Fitting a minibinder to a four helix bundle protein

The surface that the binder covers on its target, a four helix bundle protein from Lewinellaceae, is almost entirely helical and mixes aromatic and aliphatic side chains with charged ones. The binder is a 63-residue minibinder with two helices.

Target sequence: MTANELETRLIDFAVRCTYLCRELHKLGHFDSRHVAGQLLRAGTHAGFHYPEARAAESDRDFIHKIKVLLKELRESQAELRYIQQMQYFPQERTDPLLDEAGQLVAIFMATVKKVESKQLPAKRIKRTPPR

Starting binder sequence: MLDKEFWSKKNKAMVKFIQSLRKEAKERFEKEGEDYSEVYDELFEERADKYVDEIFELFEEAE

Folding the sequences together gives this model.
């Protein structure tokens, strides 16, 4: 998956979260508006962090920005699970979003690990003779 | 559903909000050695309600 394709997925996720937040807001209940605010904060910002991470001046700066993005995606998962448990909408309304959030989390966790291993080149804690 | 004017306003509000957080988190990292992502997260939690209120107003305007 290219960085451009990943960026597009994050933007699409943010847009879909925004529409869900509007529907929650329209329900007019204190609890539905509260979780709309929570999801809006977390789910719609993830796509904005990734372009900035791609323009990072260092691997350290990149990791910092991706860690913020990861936190937001994990919070989005929690909010989406809450929305499902409250049954504000049919489960089919939120299942694709929750699945996409999970996939994005896995992708960015792998990305961070790859960059972190590059920053820790061949650090041998335990040496084994060649076989 | 949500039109081009809504998305333009939302994107502008989001850019301003995020850039202000990043600027301050970077300054505290560089000047005081505080962790960037922790500072950013603290500022986000502190200020996000105002941003959310702006977006909710945009939802109402789009109705």
């Amino acid at each position: 998956m290219t960085a451009n394709e990943l960026e597009t997925r994050l933007i699409d996720f943010a847009v879909r979260c925004t529409y869900l937040c509007r529907e929650l807001h329209k329900l007019g209940h204190f609890d539905s508006r509260h979780v709309a605010g929570q999801l809006l904060r977390a789910g719609t910002h993830a796509g904005f962090h990734y372009p900035e991470a791609r323009a990072a001046e260092s691997d350290r700066d990149f990791i910092h920005k991706i860690k913020v993005l990861l936190k937001e995606l994990r919070e989005s998962q929690a909010e989406l699970r809450y929305i499902q448990q409250m049954q504000y909408f049919p489960q089919e309304r939120t299942d694709p979003l929750l699945d996409e959030a999970g996939q994005l989390v896995a992708i960015f966790m792998a990305t961070v690990k790859k960059v972190e291993s590059k920053q820790l080149p061949a650090k041998r804690i335990k040496r084994t003779p060649p076989r | 559903m949500l039109d081009k004017e809504f998305w333009s306003k939302k994107n502008k509000a989001m850019v301003k909000f995020i850039q202000s957080l990043r600027k301050e988190a970077k300054e505290r990292f560089e000047k005081e050695g505080e962790d960037y992502s922790e500072v950013y997260d603290e500022l986000f939690e502190e200020r996000a309600d105002k941003y959310v209120d702006e977006i909710f107003e945009l939802f109402e305007e789009a109705e």

All structures and binding effects here are computed, not measured. Each variant is compared with the parent, the best design so far. Edits are always in the binder, and target residues are identified as such.

True or false: with Ala48Thr, the binder is predicted to bind less well than the starting design.

Prediction: True, it binds less well. Ala48, in the second helix, rests against target Arg41, whereas the threonine variant cannot be placed reliably on the target. Threonine branches close to the backbone, which may suit this helical site poorly. The edit is dropped.

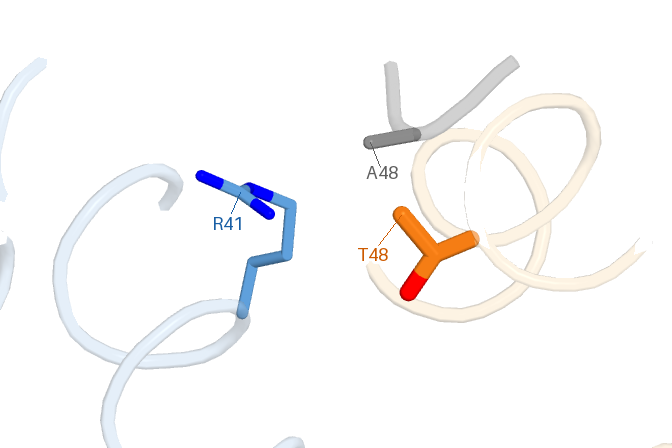
Ala48Thr beside target Arg41, with the old side chain in gray, the new one in orange and the target in blue. The close-ups each come from a single predicted structure, whose polar contacts are dashed; some don't hold up in repeat predictions, and the text doesn't count them.

Is predicted binding preserved, improved, or reduced following Trp7Lys + Phe44Tyr?

Prediction: Improved. In the first helix, Trp7 covers target Val15, Thr18 and Tyr19, while Lys7 only grazes Tyr19. In the second, Phe44 meets target Arg41 and His45, while Tyr44 lies against target His45, Phe48 and His49, a cluster of rings that plausibly suits a polar aromatic. The binder also shifts, bringing Phe6 onto target Tyr19 and Arg22 and pairing Asp3 with that arginine. Neither edit can be credited alone, and both pass into the new parent.

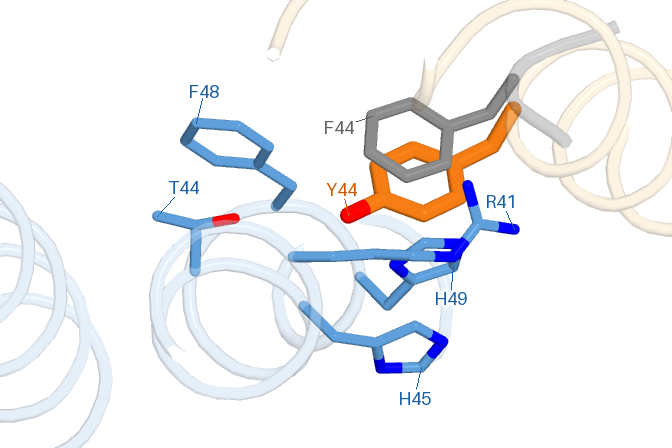
Phe44Tyr near target Arg41, His45, Phe48 and His49, with the old binder laid onto the new pose.

Does the Asp3Glu + Asp41Glu variant retain less predicted affinity than the parent?

Prediction: No, it holds more. Both edits lengthen an acidic side chain by one carbon. Glu3, early in the first helix, keeps the salt bridge to target Arg22. Position 41, in the second, trades a salt bridge to target Lys65 for a faint contact with target His49. These contacts do not explain the gain, but both edits are carried forward.

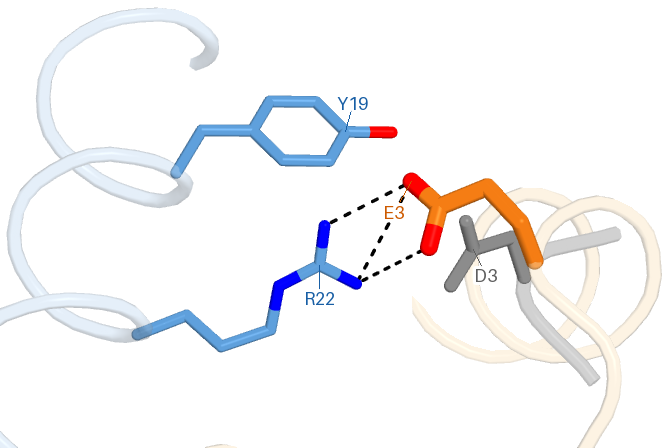
Asp3Glu beside target Tyr19 and Arg22.

True or false: with Phe6Gln + Ser37Trp, the modelled binder no longer binds as well as the parent.

Prediction: True, it binds far less well. In the parent, Phe6 leans on target Tyr19 and Arg22, and second-helix Ser37 hydrogen-bonds to target Lys65. The variant has no dependable bound structure, so the lost ring, the bulky tryptophan or both could be responsible. The parent stays.

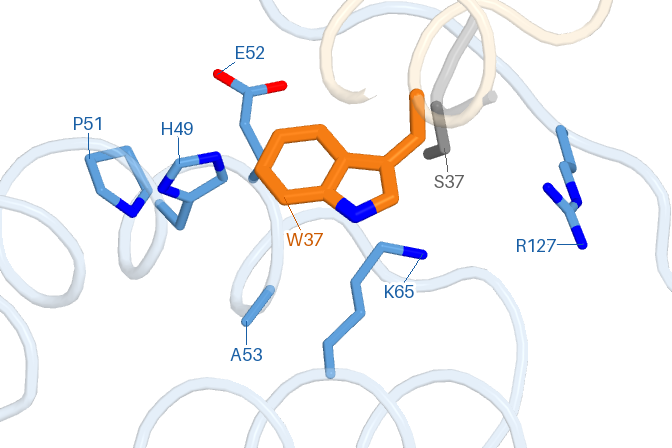
Ser37Trp near target His49, Glu52 and Lys65, with the variant laid onto the parent's pose.

Does Ala48Met preserve, improve, or reduce predicted binding?

Prediction: It improves it greatly. Like alanine, Met48 sits against target Arg41, but its long, flexible side chain can probably cover more of the arginine's hydrocarbon stem, without threonine's branching. The gain comes even though Glu45 loses its salt bridge to that arginine and Tyr40 leaves target His49. This variant becomes the parent.

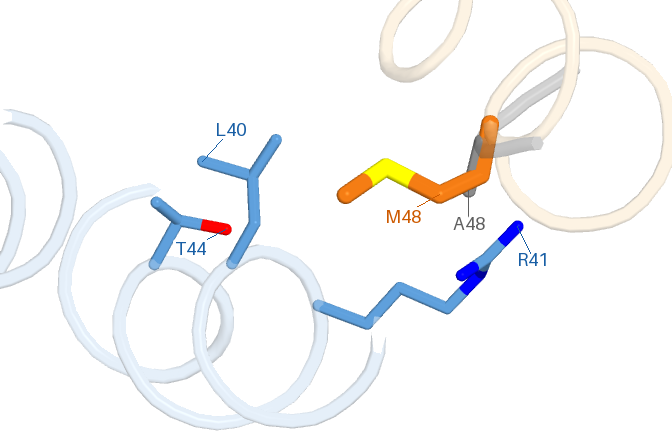
Ala48Met beside target Leu40, Arg41 and Thr44.

Is the Tyr36Gln + Phe56Leu variant expected to retain less affinity than the parent?

Prediction: Yes, far less. The edits remove rings from opposite ends of the second helix. Tyr36 lies against target Glu52 and hydrogen-bonds to it, while Phe56 spans target His25, Ala36, Gly37 and Leu40. No trustworthy placement emerges for the variant, and the two losses cannot be separated. Neither edit is kept.

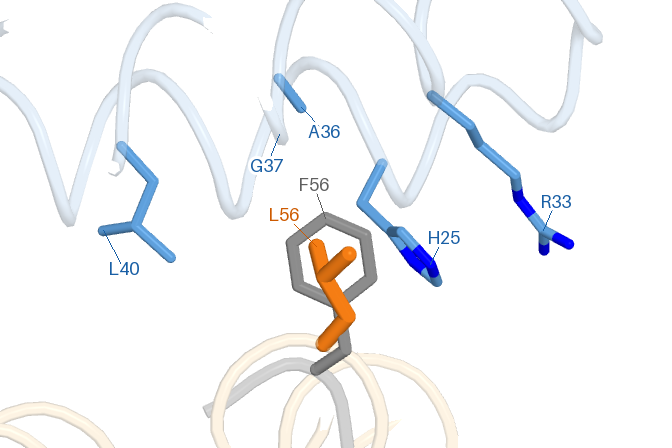
Phe56Leu among target His25, Ala36, Gly37 and Leu40.

True or false: Phe6Pro + Glu63Gly leaves predicted binding weaker than the parent's.

Prediction: True, much weaker. The edits remove the Phe6 ring from target Tyr19 and Arg22, along with the terminal side chain that hydrogen-bonds to target His25, touches target Lys26 and pairs with target Arg33. Proline may also distort the first helix, though the variant's position is too uncertain to tell. Both are discarded.

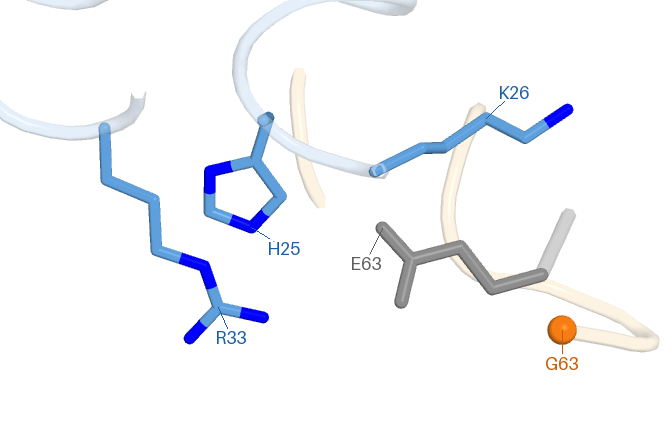
Glu63Gly beside target His25, Lys26 and Arg33.

Is computed binding preserved, improved, or reduced following Tyr40Lys?

Prediction: Sharply reduced. Tyr40, in the second helix, hydrogen-bonds to the backbone of target Phe48 and rests on target Glu52. Lysine forms a salt bridge with that glutamate, but the backbone bond goes, as do the bonds from binder Arg22 and Tyr36 to the same glutamate. The new charge pair seems to displace more than it supplies, and Tyr40 stays.

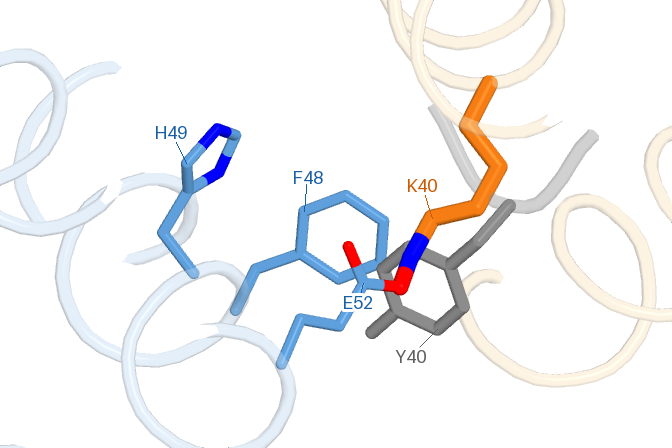
Tyr40Lys beside target Phe48, His49 and Glu52.

Does the Arg22His + Tyr36His variant retain less modelled affinity than the parent?

Prediction: No, it retains about the same. Binder position 22, in the first helix, loses its salt bridge to target Glu52 and only brushes that residue and target Pro51. His36 keeps a hydrogen bond to the glutamate and Ser37 adds one, which may compensate. The parent is unchanged.

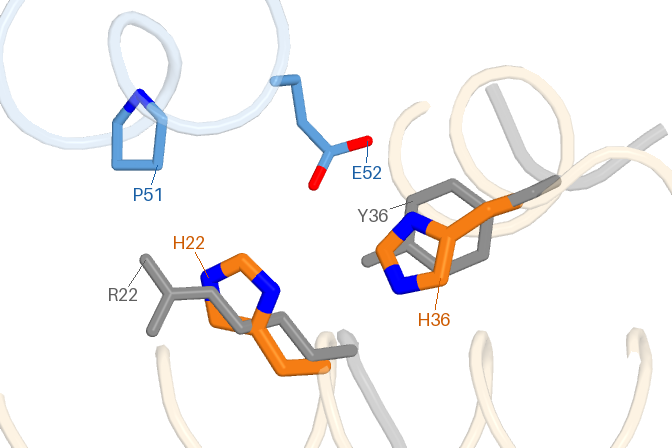
Arg22His + Tyr36His beside target Pro51 and Glu52.

True or false: with Tyr36His + Ile55Phe, the binder is expected to bind less well than the parent.

Prediction: True, and by a wide margin. Tyr36 bonds to target Glu52, and binder Ile55, in the second helix, meets target Leu40, but the variant finds no convincing fit. Since His36 is tolerated alongside His22, suspicion falls on crowding by Phe55, although that edit is not tested alone. Both are dropped.

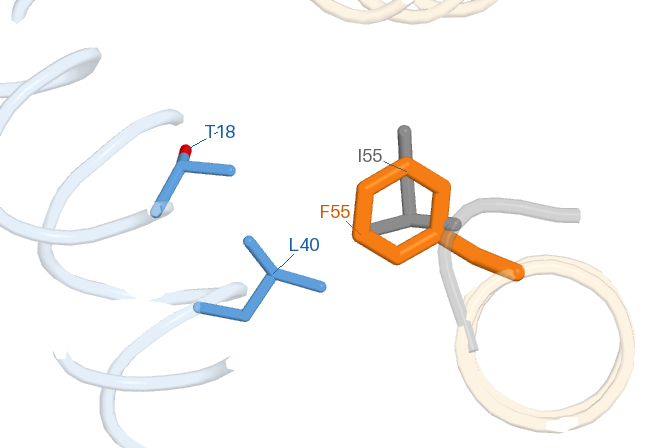
Ile55Phe beside target Thr18 and Leu40.

Is predicted binding preserved, improved, or reduced by Tyr44Thr?

Prediction: Reduced. Tyr44 reaches target His45, Phe48 and His49, whereas threonine reaches only the last of these, adding a hydrogen bond to it. Tyr36 also lets go of target Glu52. Broad ring contact appears to be worth more here than the new bond, and Tyr44 remains.

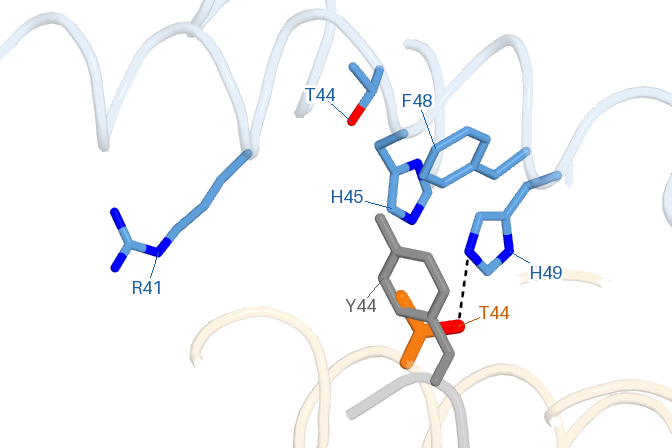
Tyr44Thr beside target His45, Phe48 and His49.

Does the Phe17Gln variant hold less predicted affinity than the parent?

Prediction: Yes, much less. Either side chain at this first-helix site touches target Phe48, but with glutamine the binder shifts. Glu3 and Phe6 lose target Arg22, and Lys7 approaches the like charge of target Arg16. The pairing of two phenyl rings may help keep the helix in register. The edit is set aside.

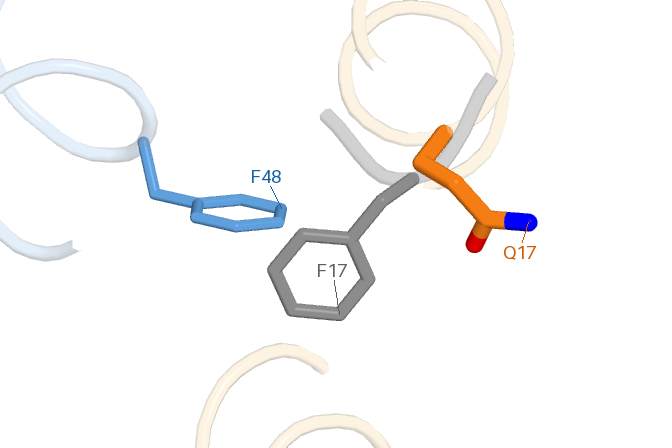
Phe17Gln beside target Phe48, with the old binder laid onto the new pose.

True or false: with Lys10Leu + Met48Ala, the binder is no longer predicted to bind as well as the parent.

Prediction: True, it binds less well. In the first helix, Lys10 lies along target Thr18 and Tyr19, while leucine keeps only the threonine. Ala48 scarcely reaches target Arg41, and although Glu45 regains its salt bridge there, Tyr44 loses target Phe48 and binder Glu63 loses target Arg33. Given the earlier gain from Ala48Met alone, reversing it probably contributes, while the leucine's effect is unknown. Neither edit is kept.

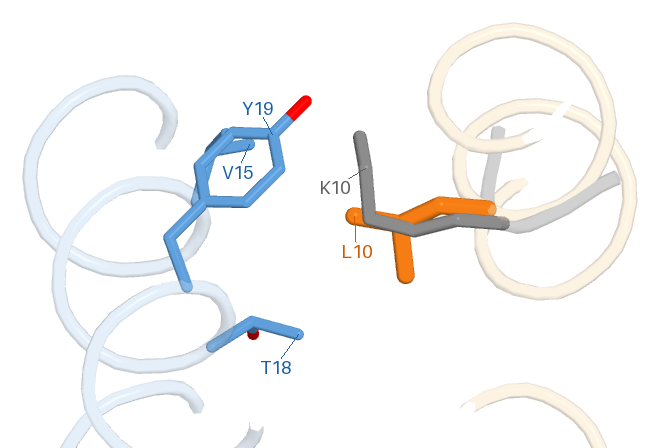
Lys10Leu beside target Val15, Thr18 and Tyr19.

Is modelled binding preserved, improved, or reduced following Ser37Tyr?

Prediction: Roughly preserved. In this parent, Ser37 only grazes target Lys65, whereas tyrosine rests against target Glu52, Ala53 and Lys65. Tyr40 also picks up target His49. There seems to be room for a ring here, but the added contacts bring no clear benefit, and the parent keeps its serine.

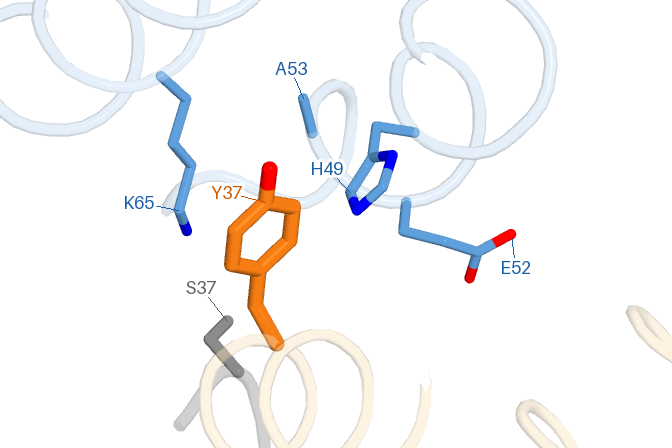
Ser37Tyr beside target Glu52, Ala53 and Lys65.

Does the Lys7Arg + Glu41Arg variant retain less computed affinity than the parent?

Prediction: No, it retains about the same. Arg7, like the lysine, just brushes target Tyr19. Glu41 hydrogen-bonds to target His49 in this parent, while the arginine replacing it makes no lasting contact. Binder Arg22 also loses its salt bridge to target Glu52, and Tyr40 gains target His49. Tolerance of a charge reversal suggests that position 41 is peripheral. The parent stays.

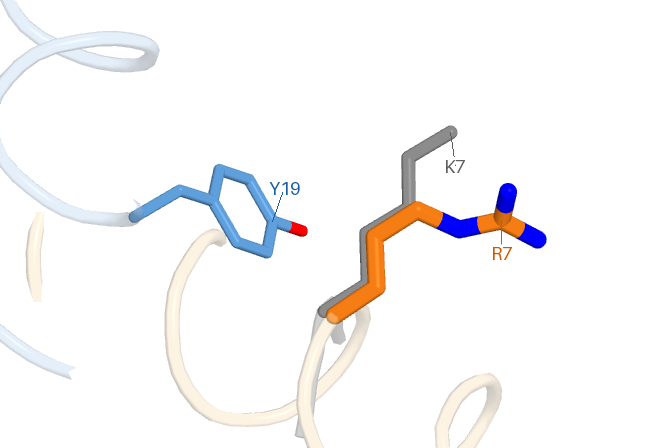
Lys7Arg beside target Tyr19.

True or false: with Phe6Arg + Tyr51Thr, computed binding falls below the parent's.

Prediction: True, far below. The parent sets Phe6 against target Tyr19 and Arg22, and second-helix Tyr51 against target Phe48. Both rings are removed, and Arg6 could repel the target's arginine. With no reliable model of this complex, the cause remains open. The parent stands.

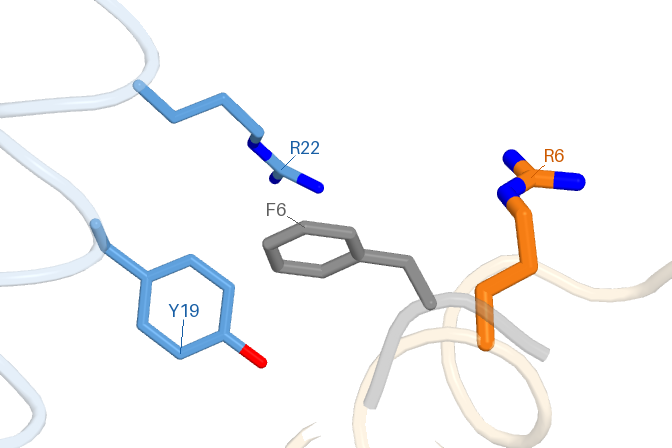
Phe6Arg beside target Tyr19 and Arg22, with the variant laid onto the parent's pose.

Does Phe56Ser preserve, improve, or reduce predicted binding?

Prediction: It reduces it greatly. Phe56 covers target His25, Ala36, Gly37 and Leu40, while serine makes only a glancing contact with the histidine. Glu63 also loses its bonds to target His25 and Arg33. The target's small alanine and glycine probably leave a hollow that a ring fills and serine cannot. Phe56 is retained.

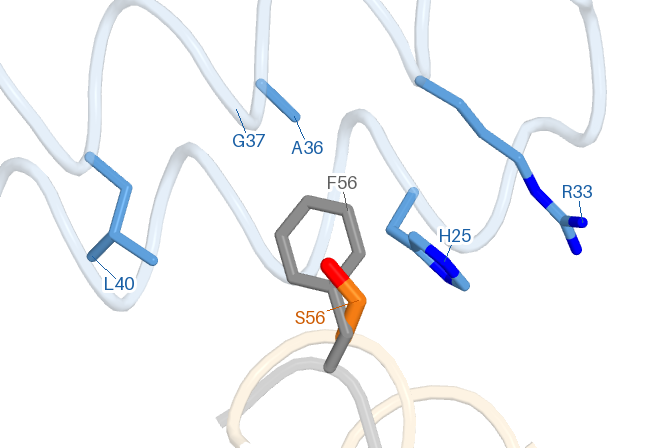
Phe56Ser among target His25, Ala36, Gly37 and Leu40.

Is the Ile18Phe + Glu63Gln variant expected to hold less affinity than the parent?

Prediction: Yes, far less. In the first helix, Phe18 keeps isoleucine's contact with target Phe48 and adds target Thr44. Neutral Gln63 still touches target Lys26 but gives up the salt bridge to target Arg33 and the hydrogen bond to target His25, which Glu60 takes over. The lost charge, the extra bulk or both may be to blame, and both edits are dropped.

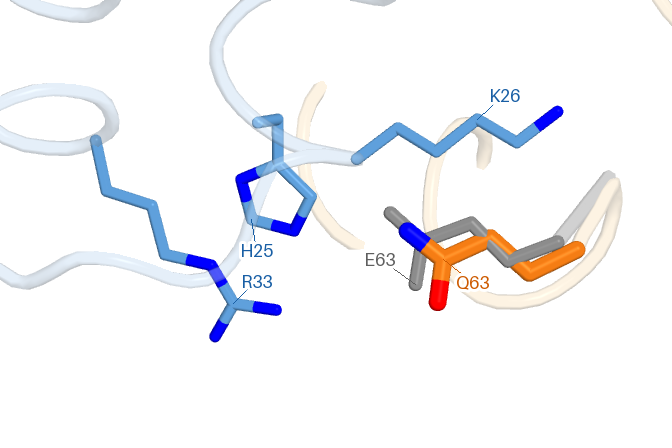
Glu63Gln beside target His25, Lys26 and Arg33.

True or false: with Tyr44His + Glu60His, the modelled binder no longer binds as well as the parent.

Prediction: True, it binds far less well. Tyr44 spans target His45, Phe48 and His49, and Glu60, late in the second helix, rests on target His25. Each edit sets a histidine next to a target histidine, and the smaller ring at position 44 may cover less surface. The variant cannot be positioned with confidence, so the cause is unresolved. The parent is kept.

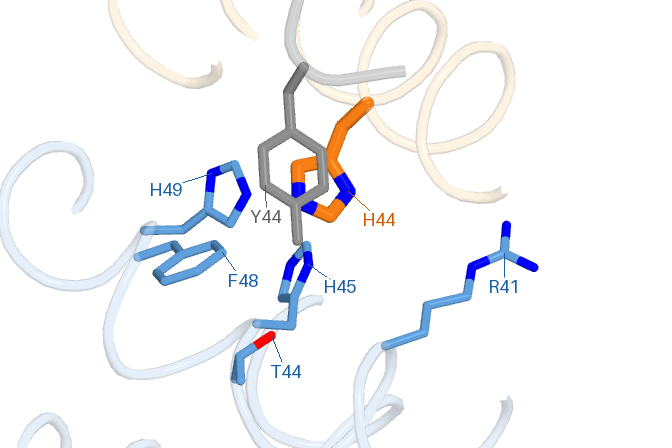
Tyr44His beside target His45, Phe48 and His49.

The best design overall carries Asp3Glu + Trp7Lys + Asp41Glu + Phe44Tyr + Ala48Met. It is predicted to bind far better than the starting design, and its interface is modelled with confidence.

Final binder sequence: MLEKEFKSKKNKAMVKFIQSLRKEAKERFEKEGEDYSEVYEELYEERMDKYVDEIFELFEEAE

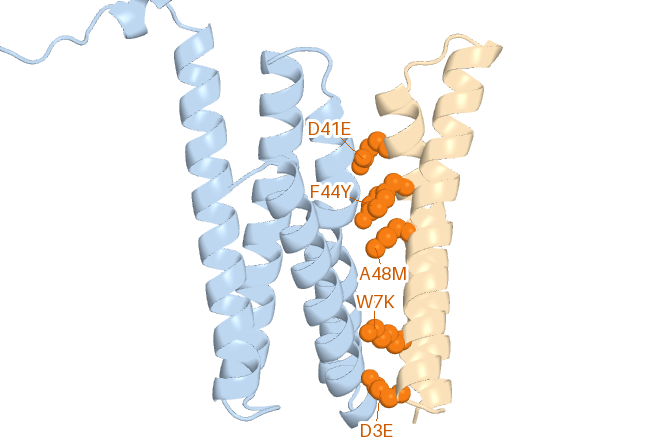
The whole final complex, with the target in pale blue, the binder in pale orange and the side chains that differ from the start as orange spheres.

What, then, does this target want from a binder? The predictions favor broad nonpolar and aromatic contact. Single edits give the clearest support to a long, unbranched methionine at binder position 48 against target Arg41, phenylalanine at 17 against target Phe48, and phenylalanine at 56 over target Ala36 and Gly37. They also support tyrosines at 40 and 44, along the target stretch from His45 to Glu52. Paired edits suggest, less firmly, keeping Phe6, Tyr51 and Ile55, along with glutamates at 3 and 63 facing target Arg22 and Arg33.

Binder positions 7, 22, 36, 37 and 41 each accept at least one alternative with little predicted change. The edits to avoid are threonine at 48 and the replacement of the central rings with small, polar or charged side chains, even when the replacement offers a new hydrogen bond or salt bridge.